# Antibody Fv variants against a Propionibacterium Imm50 family immunity protein

Target, the Imm50 family immunity protein: MRRSNVEYPLHDWWAANISGSRGLFEVFGGRPANLDAAVCNAIRFDPFPSSAFLEIELADFPDEPPPRWVSNEYDTVALKIQMTGCHDLSASGTLEPCSITITPSTEGNYTVLASDNFNFSFAAKYSLISTMRAIKSSRTNGQFEIG

Starting Fv, numbered sequentially along each chain: VH: EVQLQQSGPELVQPGASVKISCKTSGYPIIFLYMHWVKQSHGKSLEWIGGIDAAFDFTSYKQSFKDKATLTVDKSSSTAYMELNSLTSEDSAVYYCATTTLDYWGQGTLVTVSA VL: DILLTQSPAILSVSPGERVSFSCRASQSIGTAVHWFQQRINGSPRLLIEYASTLASGIPSRFSGSGSGTDFTLTINSVESEDIADYYCQQYYKEPLTFGSGTKLEIK

Co-folded model of the target and the binder:
Amino acid sequence: MRRSNVEYPLHDWWAANISGSRGLFEVFGGRPANLDAAVCNAIRFDPFPSSAFLEIELADFPDEPPPRWVSNEYDTVALKIQMTGCHDLSASGTLEPCSITITPSTEGNYTVLASDNFNFSFAAKYSLISTMRAIKSSRTNGQFEIG
Amino acid sequence: EVQLQQSGPELVQPGASVKISCKTSGYPIIFLYMHWVKQSHGKSLEWIGGIDAAFDFTSYKQSFKDKATLTVDKSSSTAYMELNSLTSEDSAVYYCATTTLDYWGQGTLVTVSA
Amino acid sequence: DILLTQSPAILSVSPGERVSFSCRASQSIGTAVHWFQQRINGSPRLLIEYASTLASGIPSRFSGSGSGTDFTLTINSVESEDIADYYCQQYYKEPLTFGSGTKLEIK
């Protein structure tokens, strides 16, 4: 699929090096969607291969959302992120939705930190946005569409 | 750990098209963003564009938008670049490189006979 | 587009000497600079990412520094295998751009 010449930021963006992030950039009208106040609602760790699967609701939302999102009254972007080469996993606390930070590491990997009453951290080598969907917030009682 | 193997050299006539392949191994291509870079003899490196296989998004430097077409075949883990309407100015070595430009293919020499 | 100016075009040094390569950006780009080595007939090889982080498998004699607009690659003790062209590249935004390169020669 061919795209217009759009200035894609490679700096100071949590998703810049994540596969699929250009789709996220385009949905946000050619700007980097931020992770501020995003909520991680689900996490799954698989030991073989060492993988993590995150379900994240962004607080950020496109200024000019796709027409389909407007007609369905969606107000929240939900992402599924798959990470591989995971290591240094730590988790503790009460199972509930938590805040999340994703940071590029010094060796081209990712460091993922989640905090609140449920805490986890891990490092990962590769990352992919496997699903990007719009949903209605809070009124869905925690339900997410699987893409 | 990721390895990129490009197709062999091409000798072509002006006006023809060429399709260069870049086969990945070590990790599924869907986890990678693939950049393409041109290097003319005696000149620096010039970014052509890149492709994000996850949602089939491409990005091109403006000067290459009508010259290059980037695609990915996920089932074979192979990225492709097609160059059209070739002229002698397109004679160069072309590289594929991953996400942060951390892994590079061996290069594909394209020579356009003038 | 962000222009990267490398100087000098050629550096000639003796084995064991310390050498520094300069790269200047046309605008502030934070630390979003990568450095590459390209030996004759070889592909570019990532040396330094994000101005100062040594890439995997790169010898510790290589180092990088700088932020904003001025960036430096340093080889603390040049070896004969370091004969190559060296490029800086901004990883701040697309389109990606490269400097014109500095050739390292050993006397």

All structures and changes in binding were predictions, not measurements.

## Heavy Y33F/F55L, light E94D

Predicted affinity was far lower with heavy Y33F/F55L and light E94D than for the starting design. Heavy Tyr33 had hydrogen-bonded to target Arg22, light Glu94 had formed a salt bridge with it, and heavy Phe55 had rested on target Gly20 and Ile129. Removing the hydroxyl and shortening the acid may have loosened the hold on that arginine, but no reliable pose emerged.

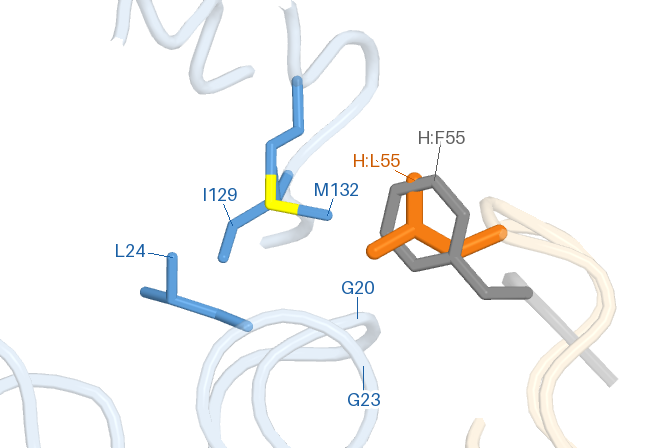
Heavy F55L near target Gly20 and Ile129, with the old side chain gray, the new one orange and target residues blue. Dashes in these pictures mark polar contacts in a single prediction; only those that persist from model to model count as bonds in the text.

## Heavy L32I/D52W, light K93H

Heavy L32I/D52W with light K93H sent computed binding sharply down. Heavy Leu32 had touched target Tyr126, and light Lys93 had paired with target Glu7. Heavy Asp52 had hydrogen-bonded to target Ser19 and the Gly20 backbone, where a bulky indole probably fitted poorly. The variant's placement was uncertain.

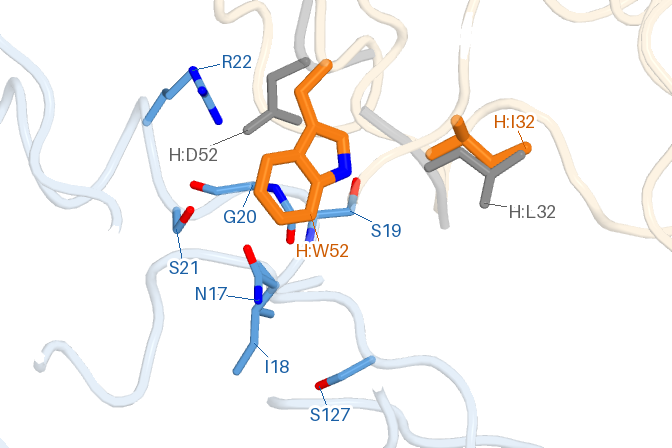
Heavy D52W/L32I overlaid on the earlier pose, near target Asn17 to Arg22.

## Heavy Y27L/D52N/T100W

With heavy Y27L/D52N/T100W, predicted affinity was much lower, and the complex could not be modelled confidently. The mutations removed the ring lying against target Tyr126, added bulk near target Asn17 and neutralized heavy Asp52. Asparagine kept the size of aspartate, so the charge may have mattered.

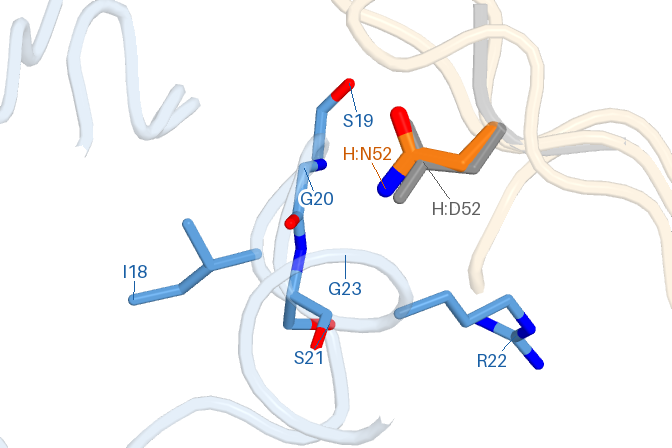
Heavy D52N on the earlier pose, beside target Ser19, Gly20 and Arg22.

## Heavy F31Y/L32G/D52N, light A32Y

Computed binding dropped steeply for heavy F31Y/L32G/D52N with light A32Y. Heavy Phe31 had lain across target strand residues Gln82, Thr84 and Tyr126 to Leu128. Glycine removed the neighboring leucine's packing surface, while light position 32 grew beside target His11. Without a dependable pose, the cause stayed open.

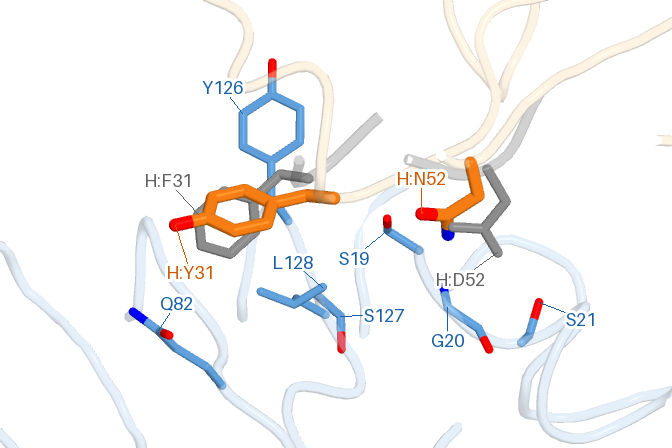
Heavy F31Y/D52N superposed on the earlier pose, with target Ser19, Gln82 and Tyr126.

## Heavy Y27R/I30V/D52Y

The heavy Y27R/I30V/D52Y variant had far lower predicted affinity and no trustworthy pose. Heavy Tyr27 and Ile30 had covered target Tyr126 and Leu128. Tyrosine at heavy 52 may have crowded the target loop that aspartate had bonded to. The starting Fv remained the best design so far.

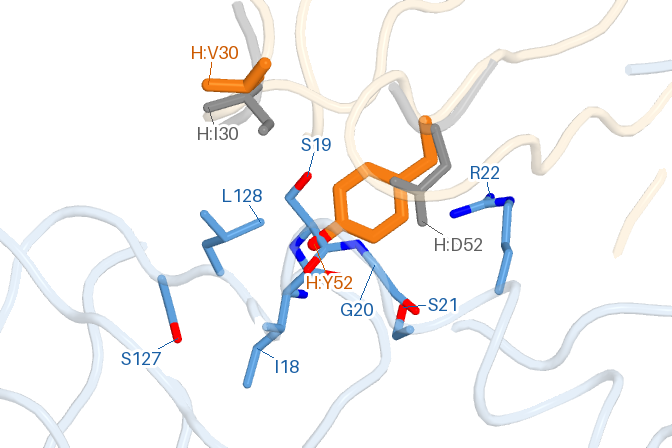
Heavy D52Y/I30V laid onto the earlier pose, near target Ser19, Gly20 and Leu128.

## Heavy A53P/F57I, light Y91W

Computed binding went up with heavy A53P/F57I and light Y91W, and all three were carried forward. Heavy Ile57 kept the phenylalanine's contacts with target Arg22, Gly23 and Glu26, suggesting that a ring was unnecessary, while heavy Pro53 only grazed target Ser19. Light Trp91 still packed against target Leu10 but exchanged a hydrogen bond to target Asn17 for one to the Leu10 backbone. No single mutation could be credited.

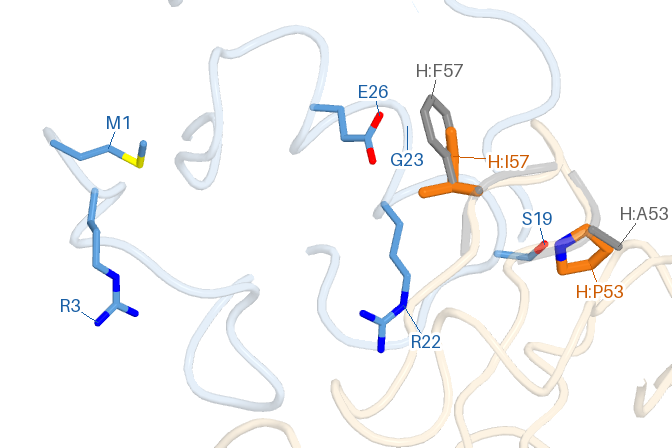
Heavy F57I/A53P with target Ser19, Arg22, Gly23 and Glu26.

## Heavy F55M, light Y50N/K93Y

Against the new best design so far, heavy F55M with light Y50N/K93Y gave much lower predicted affinity. Heavy Met55 still reached target Gly20 and Met132, light Asn50 stayed peripheral, and light Tyr93 gained packing against target Glu7 and Pro9. Heavy Asp52 lost its hydrogen bond to target Ser19, a possible cost that the added contacts did not offset.

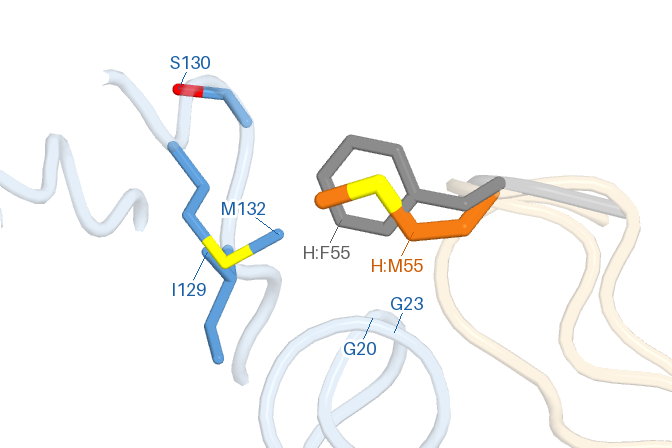
Heavy F55M among target Gly20, Gly23 and Met132.

## Heavy D52L/I57F/S59T, light E49P

Heavy D52L/I57F/S59T with light E49P brought computed binding far down and left the pose unresolved. Heavy Asp52 had bonded to target Ser19 and the backbone of Gly20, Ser21 and Arg22, which a leucine side chain could not do. Proline may also have strained the light framework.

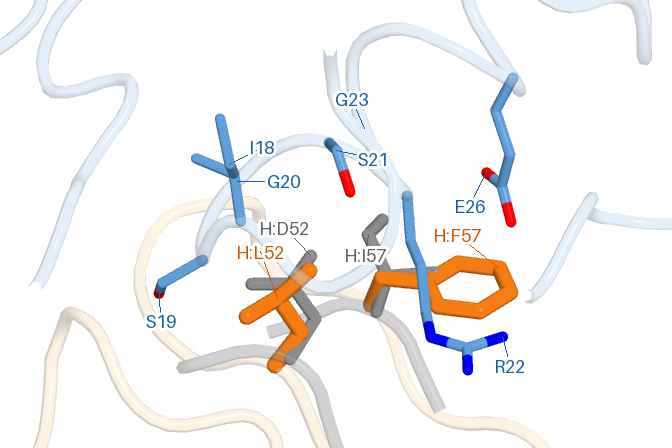
Heavy D52L/I57F placed on the earlier pose, near target Ser19 to Gly23 and Glu26.

## Light A32S/Y92I/L96K

Predicted affinity fell a long way with light A32S/Y92I/L96K. Light Tyr92 had packed against target His11, whereas none of the new residues held a steady contact. Light Trp91 also lost target Leu10, and heavy Ile57 lost target Glu26. Removing the ring or introducing a charge near that leucine may have shifted the Fv.

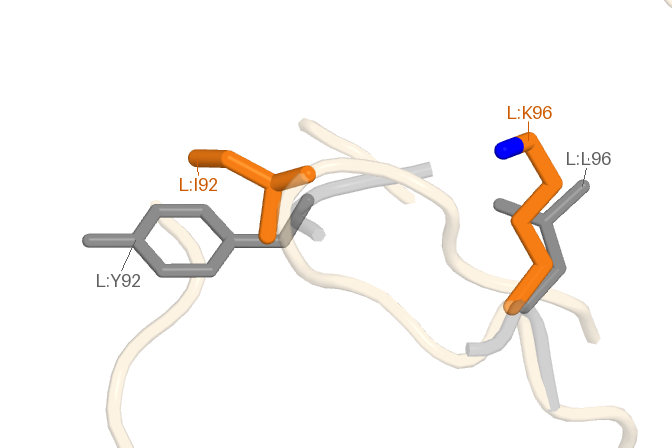
Light Y92I/L96K with the old binder laid onto the new pose, and no target residue close enough to draw.

## Heavy F31W/F55W/I57H, light T53L

For heavy F31W/F55W/I57H with light T53L, computed binding went down heavily. The heavy phenylalanines had sat on the target's strands and at its Gly20, perhaps with too little room for tryptophan. No convincing complex was available to check this.

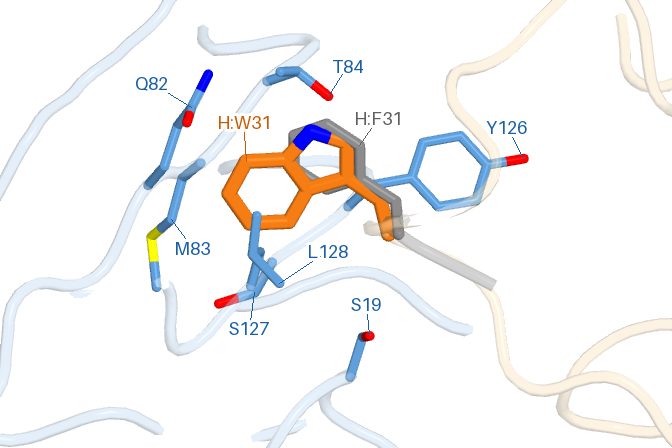
Heavy F31W on the earlier pose, over target Gln82, Thr84 and Tyr126 to Leu128.

## Heavy L32F/Y33F/D102L/Y103D

Predicted affinity was higher with heavy L32F/Y33F/D102L/Y103D, which became the best design so far. Heavy Phe32 stayed on target Tyr126, which heavy Asp103 only brushed. Heavy Phe33 gave up the hydrogen bond to target Arg22 but packed more widely, adding target Tyr8 and Asn17 to Ser19. Heavy Leu102 newly reached target Glu107. Y33F had also been in the first variant, so that loss probably depended on its companions or context.

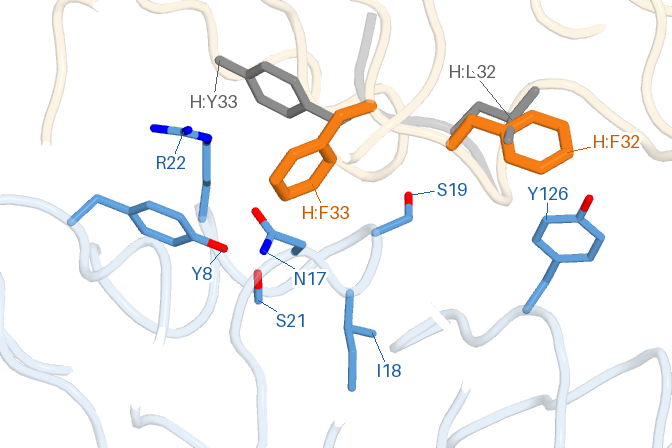
Heavy Y33F/L32F with target Tyr8, Asn17, Arg22 and Tyr126.

## Heavy P53A/T100L, light E49K

Heavy P53A/T100L with light E49K raised computed binding, and the set was kept. Heavy 53 returned to alanine, still hardly touching the target. Heavy Leu100 packed against target Asn17, which threonine had only skimmed, although heavy Phe33 lost much of its wider packing. Light Lys49 kept a hydrogen bond to the backbone of target Glu107 and plausibly relieved the repulsion between two glutamates, though its effect was not isolated.

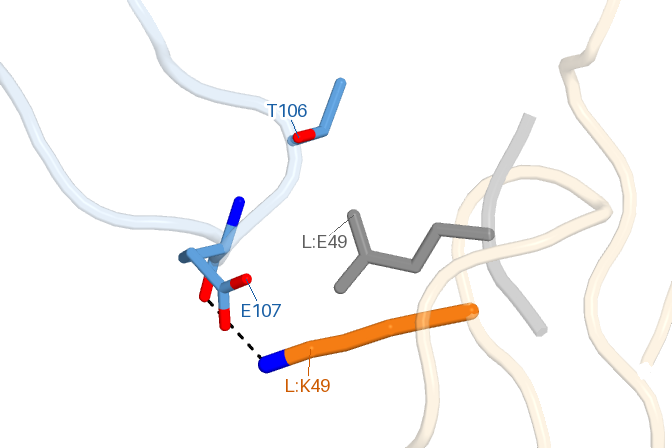
Light E49K beside target Thr106 and Glu107.

## Heavy I57D/L100E, light T53R

A large fall in predicted affinity followed heavy I57D/L100E with light T53R. Heavy Asp57 lost the isoleucine's packing against target Arg22 and Glu26, and the latter may have repelled it. Heavy Glu100 gained a hydrogen bond to target Asn17 and light Arg53 settled against target Thr106, but light Lys49 lost its bond to target Glu107.

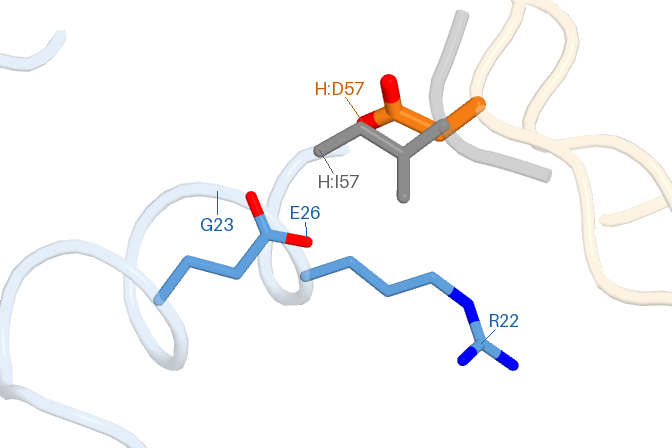
Heavy I57D near target Arg22, Gly23 and Glu26.

## Heavy Y27R/I30K/F55M

Computed binding went far down with heavy Y27R/I30K/F55M. Heavy Arg27 kept target Tyr126 but lost Thr84, while heavy Lys30 and Met55 retained their predecessors' contacts. These small differences did not explain so large a drop.

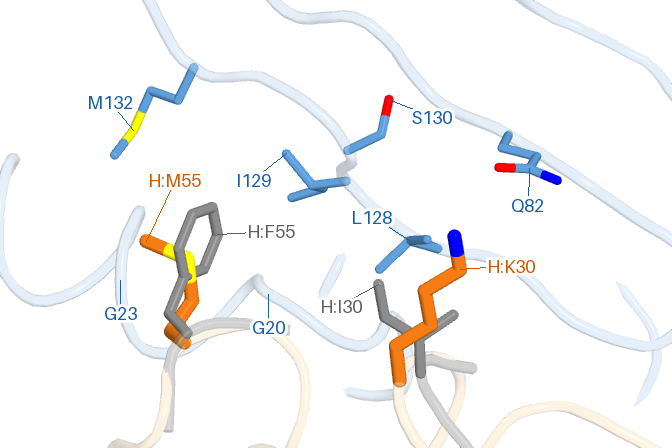
Heavy F55M/I30K with target Gly20, Leu128 and Met132.

## The overall best design and what the predictions favored

The best design carried heavy L32F/Y33F/F57I/T100L/D102L/Y103D and light E49K/Y91W. Its interface was modelled confidently, and its predicted affinity was far higher than at the start.

Final Fv: VH: EVQLQQSGPELVQPGASVKISCKTSGYPIIFFFMHWVKQSHGKSLEWIGGIDAAFDITSYKQSFKDKATLTVDKSSSTAYMELNSLTSEDSAVYYCATTLLLDWGQGTLVTVSA VL: DILLTQSPAILSVSPGERVSFSCRASQSIGTAVHWFQQRINGSPRLLIKYASTLASGIPSRFSGSGSGTDFTLTINSVESEDIADYYCQQWYKEPLTFGSGTKLEIK

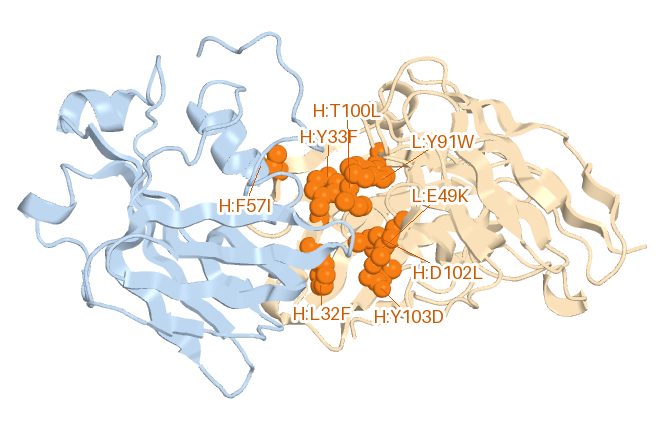
The final complex, target pale blue and binder pale orange, with side chains that differ from the start as orange spheres.

Because mutations always came in groups, the preferences at each position were inferences. The predictions favored aromatic rings at heavy 27, 31 and 32 and isoleucine at heavy 30, covering the target strands around Tyr126 and Leu128. Around target Gly20 and Arg22, they favored a small acid, heavy Asp52, surrounded by nonpolar heavy Phe33, Phe55 and Ile57, with light Glu94 supplying a salt bridge. Heavy Leu100 suited target Asn17, light Tyr92 suited target His11, and positively charged light Lys49 suited target Glu107.

The predictions argued against replacing heavy Asp52 or Phe55, since every variant that did so had far lower computed binding. They also disfavored sets that removed the ring at heavy 27 or light 92, enlarged heavy Phe31, or put an acid at heavy 57 or a lysine at light 96.